Student: Which surface of the target does this antibody cover?

Tutor: A mostly helical face of an antitoxin from Actinomycetes, plus a connecting loop, where hydrophobic side chains lie among charged ones. All the structures and binding effects we discuss come from computation rather than measurement.

Student: Here is the target: MTDGPSEEPRFSPRPRRTAPEAGRRDTENALTELRAIVRRTEIVRDAGRDHFADGHPAYDVASMVILRLASLLERPELNMAHGPLSEDEVVAIRTTRNIAAHAGYRGMNDDLFWAAVTVRVPDIVRRLLEHLDDDLDDA

And the starting antibody Fv: VH: QVQLVQSGAEVKKPGSSVKVSCKASGYTFTNYYMSWVRQAPGQGLEWIGGILPEVDITNYNAKFQGRVTITVDKSTTTAYMELSSLRSEDTAVYFCARSQWFNPLLGADVWGQGTTVTVSS VL: DIQMTQSPSSLSASVGDRVTITCKASQSINDVLAWYQQKPGKAPKFLIYAASNLYSGVPDRFSGSGSGTDFTLTISSLQPEDFATYFCQQLFSDPLTFGQGTKLEIK

Structure prediction before any mutation:
Amino acid sequence: MTDGPSEEPRFSPRPRRTAPEAGRRDTENALTELRAIVRRTEIVRDAGRDHFADGHPAYDVASMVILRLASLLERPELNMAHGPLSEDEVVAIRTTRNIAAHAGYRGMNDDLFWAAVTVRVPDIVRRLLEHLDDDLDDA
Amino acid sequence: QVQLVQSGAEVKKPGSSVKVSCKASGYTFTNYYMSWVRQAPGQGLEWIGGILPEVDITNYNAKFQGRVTITVDKSTTTAYMELSSLRSEDTAVYFCARSQWFNPLLGADVWGQGTTVTVSS
Amino acid sequence: DIQMTQSPSSLSASVGDRVTITCKASQSINDVLAWYQQKPGKAPKFLIYAASNLYSGVPDRFSGSGSGTDFTLTISSLQPEDFATYFCQQLFSDPLTFGQGTKLEIK
Repeated sequence: MTDGPSEEPRFSPRPRRTAPEAGRRDTENALTELRAIVRRTEIVRDAGRDHFADGHPAYDVASMVILRLASLLERPELNMAHGPLSEDEVVAIRTTRNIAAHAGYRGMNDDLFWAAVTVRVPDIVRRLLEHLDDDLDDA
Repeated sequence: QVQLVQSGAEVKKPGSSVKVSCKASGYTFTNYYMSWVRQAPGQGLEWIGGILPEVDITNYNAKFQGRVTITVDKSTTTAYMELSSLRSEDTAVYFCARSQWFNPLLGADVWGQGTTVTVSS
Repeated sequence: DIQMTQSPSSLSASVGDRVTITCKASQSINDVLAWYQQKPGKAPKFLIYAASNLYSGVPDRFSGSGSGTDFTLTISSLQPEDFATYFCQQLFSDPLTFGQGTKLEIK
């Protein structure tokens, strides 16, 4: 066969990638997701504060931003013990995610939620992107 | 080294106003939510409201809406709480308190020393 | 408004005792709750945030637990400096209400 048939039928075993290659792929996936989060924060900002309340599309986008960011912070390649975020930032993101997941944002008024998504999250994500880009360049 | 230093005690007559100041130092003032909390003699703590200085967003306990104004002066890193139409039941110690981050959801980690306001005839 | 009810209103205990203070919310607040310690004439001191996270510099004999409506502050081995009144605060929904307090007296 192209040679390589020394092999089994429907499953052609390739060597597993080494740890550095797996780590690089995980980092590239995290970068892709972080960049998507930035674009979503821009959608919220561009919609404007007047179109930001429960029932508006931008509100749902903002909730997804928080859910995705909290999920990313659970990944080993973003281990916060060695990352650019403080423990307070990580706890704040998780707390906000927990509120959003319970069918609406009630722990903070919509002005503070809007500011969190349009001001604080972009700053956090840029710091994470810079951190992960440095790791990728070293690889 | 994070500090909140409040203005001194006030004695006021009913119907007047009081403005309490809270000077912040040792941190980036605009990045942290600032709350105001009071405690009447022998009683518990009551949240009045707060402000996020970065974007000048205020939140008020509806109980005080219309009588309280919370502001900041970013150039002096000072927060203010003004309570108008004072009544005897407004007699309390008034605290400023910084939330742990921009988010009040984590609670207030640094407190001012308190300002006693006494409302009497 | 979300009401926060603490139990007991007061208690006496000896140095070395394990002490438990509870805080009950009138509706679910997830884990969005803080605990504070206050000594007479002083401002409150921060102990615990998000129900169970110990603030930096707080002794590890303090711990918090719970979610939803039922929360607990525990002091595993009471020290003389722990004489104080303890408050919980919900931070889930405005107004950000406190419990009425629990006064801890040391025998």

How do we name their residues?

Tutor: H: and L: mark the binder's heavy and light chains, and target residues have no prefix. Numbering is sequential along each chain, not by an antibody scheme.

Student: What happens with H:Gln100Phe + H:Leu106Ser + L:Asp31Glu?

Tutor: Predicted binding is weaker, so the starting design stays. Originally, in CDR-H3, H:Gln100 rests against Asp88 and H:Leu106 against Val91 and Ala92, while L:Asp31 grazes Thr95 and Asn98. Serine may give up useful hydrophobic contact, but the mutant cannot be placed reliably, and no single swap can be blamed.

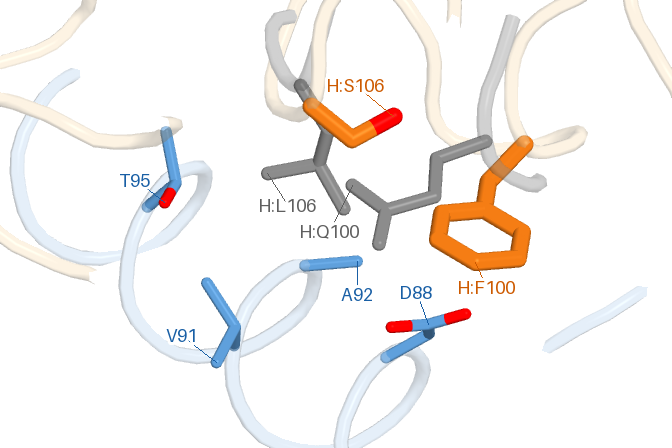
H:Gln100Phe + H:Leu106Ser overlaid on the earlier pose near Asp88, Val91, Ala92 and Thr95, with old side chains gray, new ones orange and target residues blue. Only one of the repeated predictions is pictured each time, with dashes for its possible hydrogen bonds; the text counts only contacts that most of the models share.

Student: And L:Leu91Gln?

Tutor: Predicted binding is about the same, and the swap is not kept. Neither side chain at this CDR-L3 position touches the target consistently. The binder shifts, gaining a salt bridge from H:Arg98 to Asp88 but losing some packing against Val91 and Thr95, changes that may cancel out.

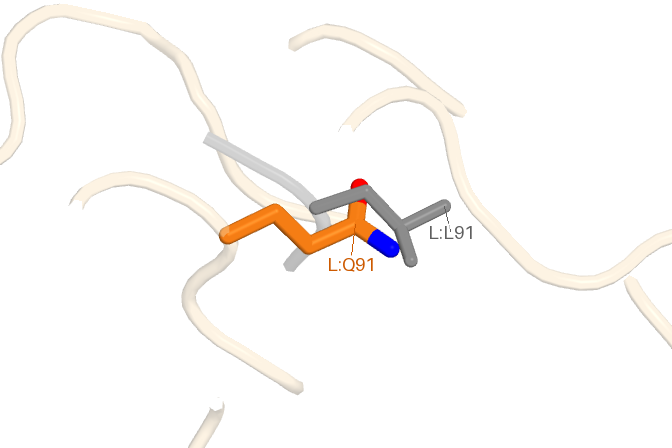
L:Leu91Gln, with no target residue near enough to draw.

Student: What about H:Asn103Leu?

Tutor: This mutant is expected to be a much stronger binder and becomes the best design so far. The CDR-H3 asparagine only brushes Met108. Leucine nestles among Tyr105, Met108, Leu112 and Phe113, and its backbone hydrogen-bonds to Thr96. That largely hydrophobic pocket probably suits it better than a polar amide. Nearby, H:Trp101 moves onto Ala115 and Ala116, and Arg120 trades a salt bridge with H:Glu54 for a hydrogen bond with H:Gln100.

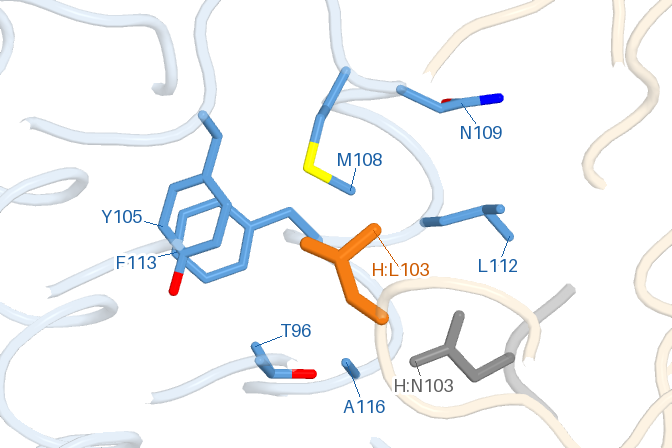
H:Asn103Leu among Thr96, Tyr105, Met108, Leu112 and Phe113, with the old binder overlaid on the new pose.

Student: How does H:Asn31Ser + H:Phe102Gly + H:Leu105Val compare with that?

Tutor: Its predicted binding is weaker, so it is dropped. H:Phe102 sits in a pocket that includes Ile66, Ala92, Ile93, Ala116 and Val121, whereas glycine merely skims Ala92. Valine loses H:Leu105's contact with Leu112, though H:Ser31 gains a backbone hydrogen bond to Arg120. Emptying the pocket is a plausible cost, but that swap is not tested alone.

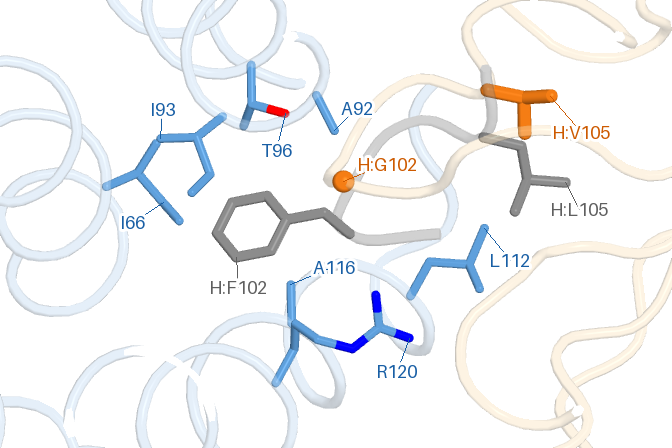
H:Phe102Gly + H:Leu105Val beside Ile66, Ala92, Ile93, Leu112 and Ala116.

Student: What comes of H:Asn31Arg + H:Pro104Thr + L:Val32Ile?

Tutor: Predicted binding is stronger, and all three swaps carry forward. In CDR-H1, H:Asn31 hardly reaches Arg120, while the longer arginine forms a salt bridge with Asp123, albeit near the positive Arg126 and Arg127. H:Thr104 keeps only Met108 of proline's partners, and L:Ile32 meets Ile99 as valine does. The salt bridge may help, but the credit belongs to the set.

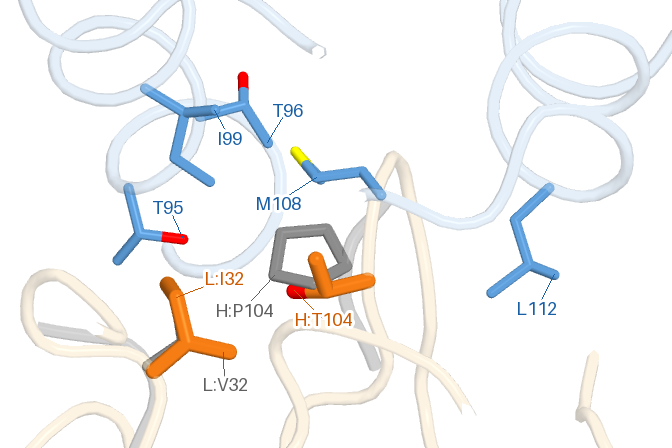
H:Pro104Thr + L:Val32Ile near Thr95, Thr96, Ile99 and Met108.

Student: And H:Val55Leu + H:Leu105Asp + H:Leu106Glu?

Tutor: It is expected to be a much weaker binder and is set aside. H:Leu55 adds contact with Ala115 and Val119. H:Asp105 lies against Ile99 instead of grazing Leu112, and H:Glu106 exchanges leucine's packing against Asp88 and Ala92 for a hydrogen bond to Thr95. Two carboxylates probably pay heavily for shedding water on this rather hydrophobic surface.

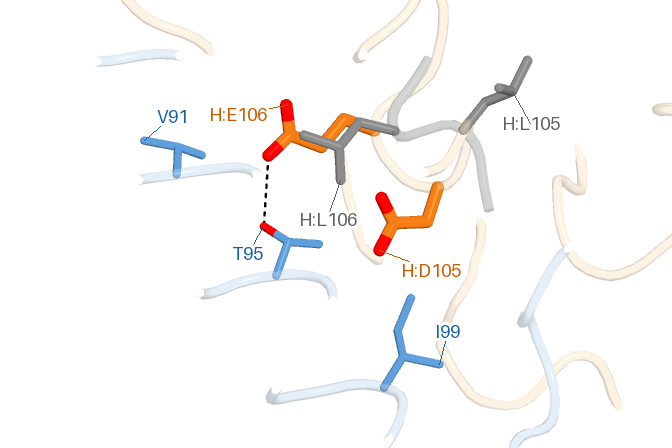
H:Leu105Asp + H:Leu106Glu near Val91, Thr95 and Ile99, with the old binder overlaid on the new pose.

Student: What does H:Leu103Thr + L:Pro95Thr do?

Tutor: Predicted binding is stronger, making this the best design so far. H:Leu103 contacts Ile66, Thr96, Tyr105 and Phe113. Threonine fits against Thr96, Met108 and Phe113 and hydrogen-bonds to Thr96. Having both a methyl and a hydroxyl may suit a hydrophobic pocket with a polar spot. Neither L:Pro95 nor L:Thr95 makes lasting target contact, though an indirect contribution is possible.

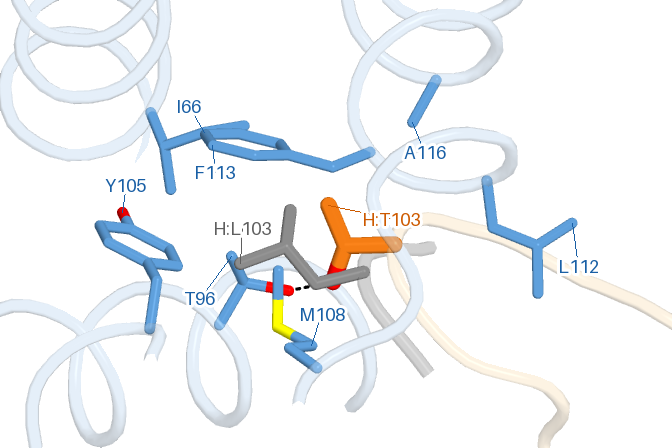
H:Leu103Thr among Ile66, Thr96, Tyr105, Met108 and Phe113.

Student: How about H:Thr103Met + L:Ser93Gly?

Tutor: This is expected to be a weaker binder, so neither swap stays. Methionine additionally reaches Ile66 and Tyr105 but lacks the hydrogen bond to Thr96, and glycine loses L:Ser93's faint contact with Gly107. More packing may not repay the lost bond, although glycine could also loosen CDR-L3.

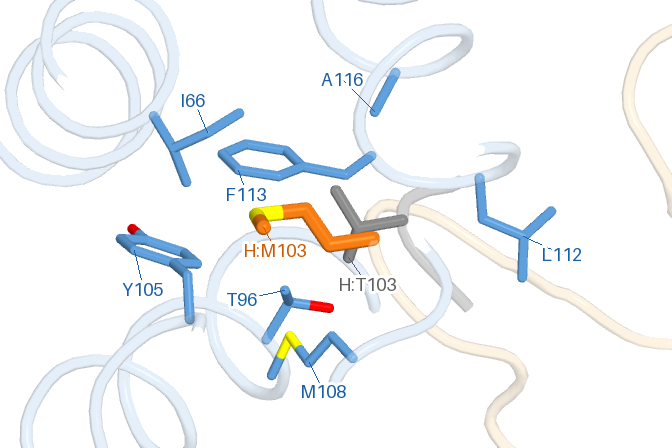
H:Thr103Met with Ile66, Thr96, Tyr105, Met108 and Phe113.

Student: And H:Phe102Trp + L:Ser93Gln?

Tutor: Predicted binding is weaker, and the pair is dropped. Tryptophan keeps phenylalanine's partners and adds Leu69, Ile124 and a hydrogen bond to Thr96. L:Gln93 brushes Arg106 and Asn109 instead of Gly107. Those contacts don't explain the decline, but L:Asn30 and L:Phe92 both lose Ile99, which may matter.

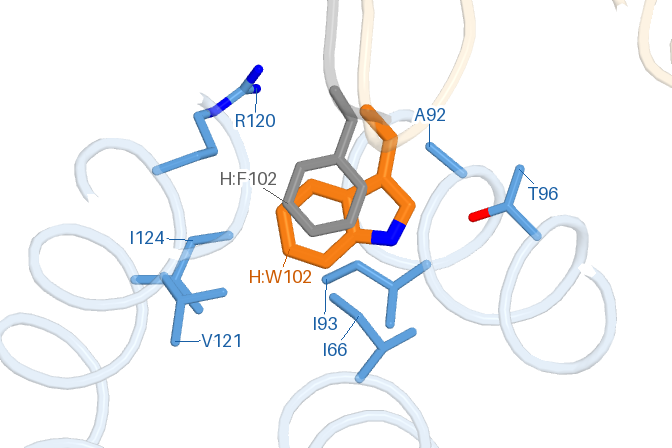
H:Phe102Trp among Ile66, Ala92, Ile93, Thr96, Val121 and Ile124.

Student: What is the result for H:Gln100Tyr + L:Asn53Phe?

Tutor: Predicted binding is much weaker, so the best design so far stands. Glutamine lightly touches Asp88 and Arg120, while tyrosine leans on Glu89. In CDR-L2, phenylalanine meets Val91 just as asparagine does. Neither ring appears to find a pocket, but the contacts leave the size of the loss unexplained.

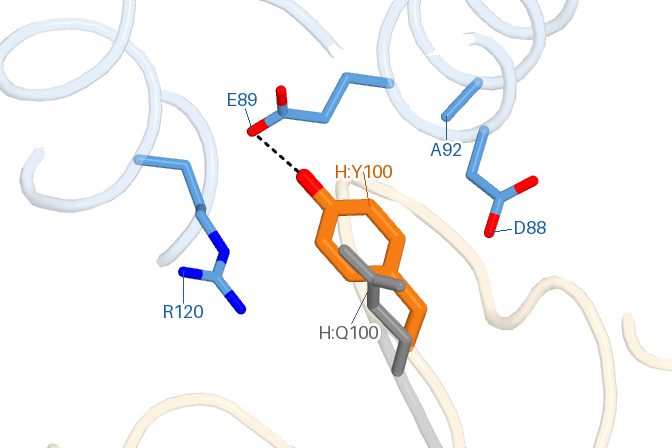
H:Gln100Tyr near Asp88, Glu89, Ala92 and Arg120.

Student: What about H:Arg31Asp?

Tutor: The mutant is expected to be a much weaker binder, so arginine stays. H:Arg31 now lies near Arg120, a like charge, whereas aspartate makes a salt bridge and a backbone hydrogen bond with it. That looks favorable locally, yet L:Asn30 and L:Phe92 lose Ile99, and L:Tyr49 loses Asp88. Perhaps the new pairing tilts the light chain away.

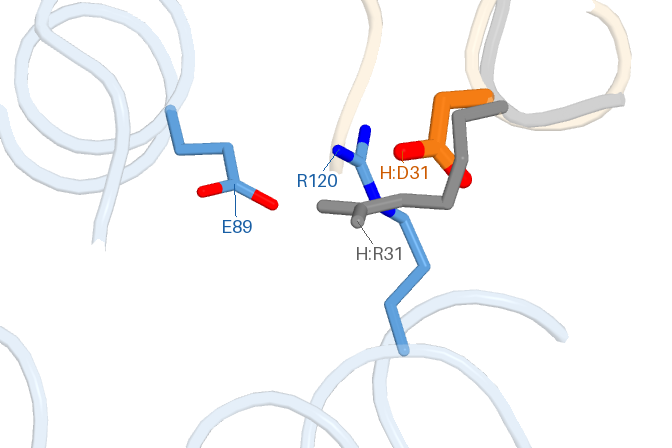
H:Arg31Asp near Glu89 and Arg120, with the old binder overlaid on the new pose.

Student: How does H:Asn59Phe + H:Trp101Pro fare?

Tutor: Its predicted binding is far weaker, and it is discarded. H:Trp101 covers Ala115, Ala116 and Arg120, with a backbone hydrogen bond to Arg120, while proline keeps only the packing against Arg120. In CDR-H2, H:Phe59 replaces a hydrogen bond to Asp111 with packing against Asn109, Asp111 and Leu112. Losing the broad indole ring or either bond could contribute.

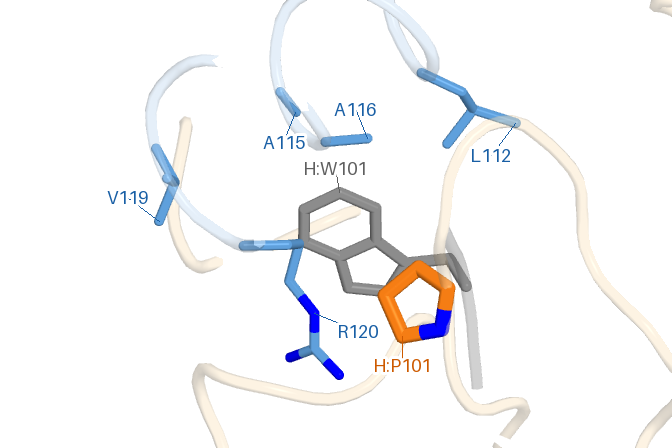
H:Trp101Pro beside Ala115, Ala116, Val119 and Arg120.

Student: And H:Phe102Trp + L:Asp31Gln?

Tutor: It is expected to be a far weaker binder and is not kept. The binder shifts, and tryptophan touches Ala116, Arg120 and Ile124, missing phenylalanine's Ile66, Ala92, Ile93 and Val121. H:Trp101 leaves Ala115 and Ala116, and L:Gln31 skims Asn98 and His102 instead of Thr95. Both mutants with H:Trp102 lose ground, suggesting the ring is too bulky, though each carries another swap.

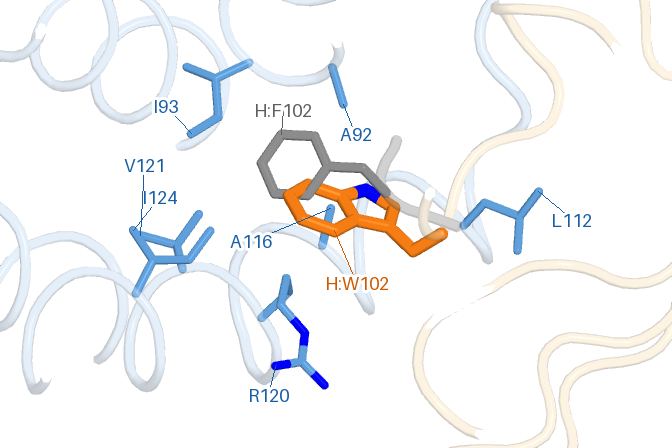
H:Phe102Trp near Ala92, Ile93, Ala116, Arg120 and Ile124.

Student: What happens with H:Arg31Pro + H:Thr103Glu + H:Leu105Tyr?

Tutor: Predicted binding is much weaker, so nothing carries forward. The swaps replace the arginine near Arg120, the threonine bonded to Thr96 and the leucine against Leu112. No dependable placement emerges, so the new contacts are unknown. A charge in threonine's largely hydrophobic pocket is one possible cause.

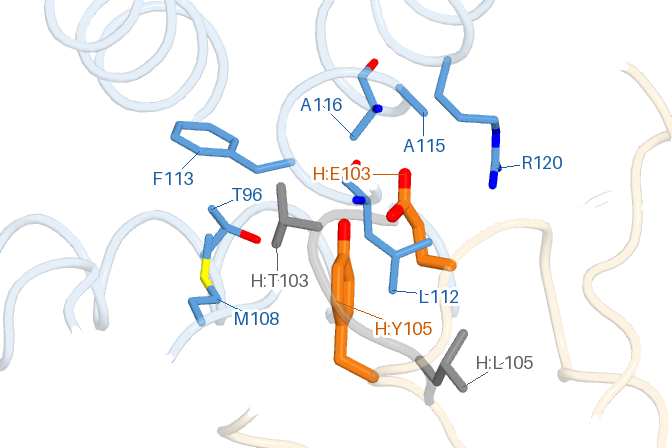
H:Thr103Glu + H:Leu105Tyr overlaid on the earlier pose near Thr96, Met108, Leu112 and Phe113.

Student: Which design is best overall?

Tutor: The one carrying H:Asn31Arg + H:Asn103Thr + H:Pro104Thr + L:Val32Ile + L:Pro95Thr. It is expected to be a much stronger binder than the start, and its interface is modelled with confidence.

Its sequence is: VH: QVQLVQSGAEVKKPGSSVKVSCKASGYTFTRYYMSWVRQAPGQGLEWIGGILPEVDITNYNAKFQGRVTITVDKSTTTAYMELSSLRSEDTAVYFCARSQWFTTLLGADVWGQGTTVTVSS VL: DIQMTQSPSSLSASVGDRVTITCKASQSINDILAWYQQKPGKAPKFLIYAASNLYSGVPDRFSGSGSGTDFTLTISSLQPEDFATYFCQQLFSDTLTFGQGTKLEIK

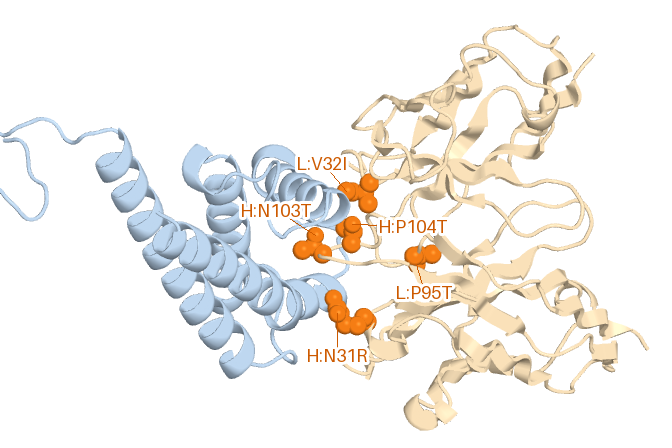
The whole final complex, with the target pale blue, the binder pale orange and side chains that differ from the start as orange spheres.

Student: So what does this target want from a binder?

Tutor: The predictions favor an interface centered on CDR-H3. It has a broad aromatic, H:Trp101, over Ala115 and Ala116, and a smaller ring, H:Phe102, in the pocket by Ile66, Ile93 and Val121. Next comes an uncharged residue that packs against Met108 and Phe113 and hydrogen-bonds to Thr96, as H:Thr103 does. Hydrophobic H:Leu105 and H:Leu106 cover Leu112 and Ala92, while L:Ile32 and L:Phe92 hold Ile99.

The predictions also favor keeping H:Arg31 over aspartate. Less certainly, since those swaps come in groups, they argue against adding acids to CDR-H3, shrinking or enlarging H:Phe102, replacing H:Trp101 with proline, and putting aromatics in place of H:Gln100 and L:Asn53. An extra salt bridge or more packing can still accompany weaker predicted binding when contacts elsewhere are lost.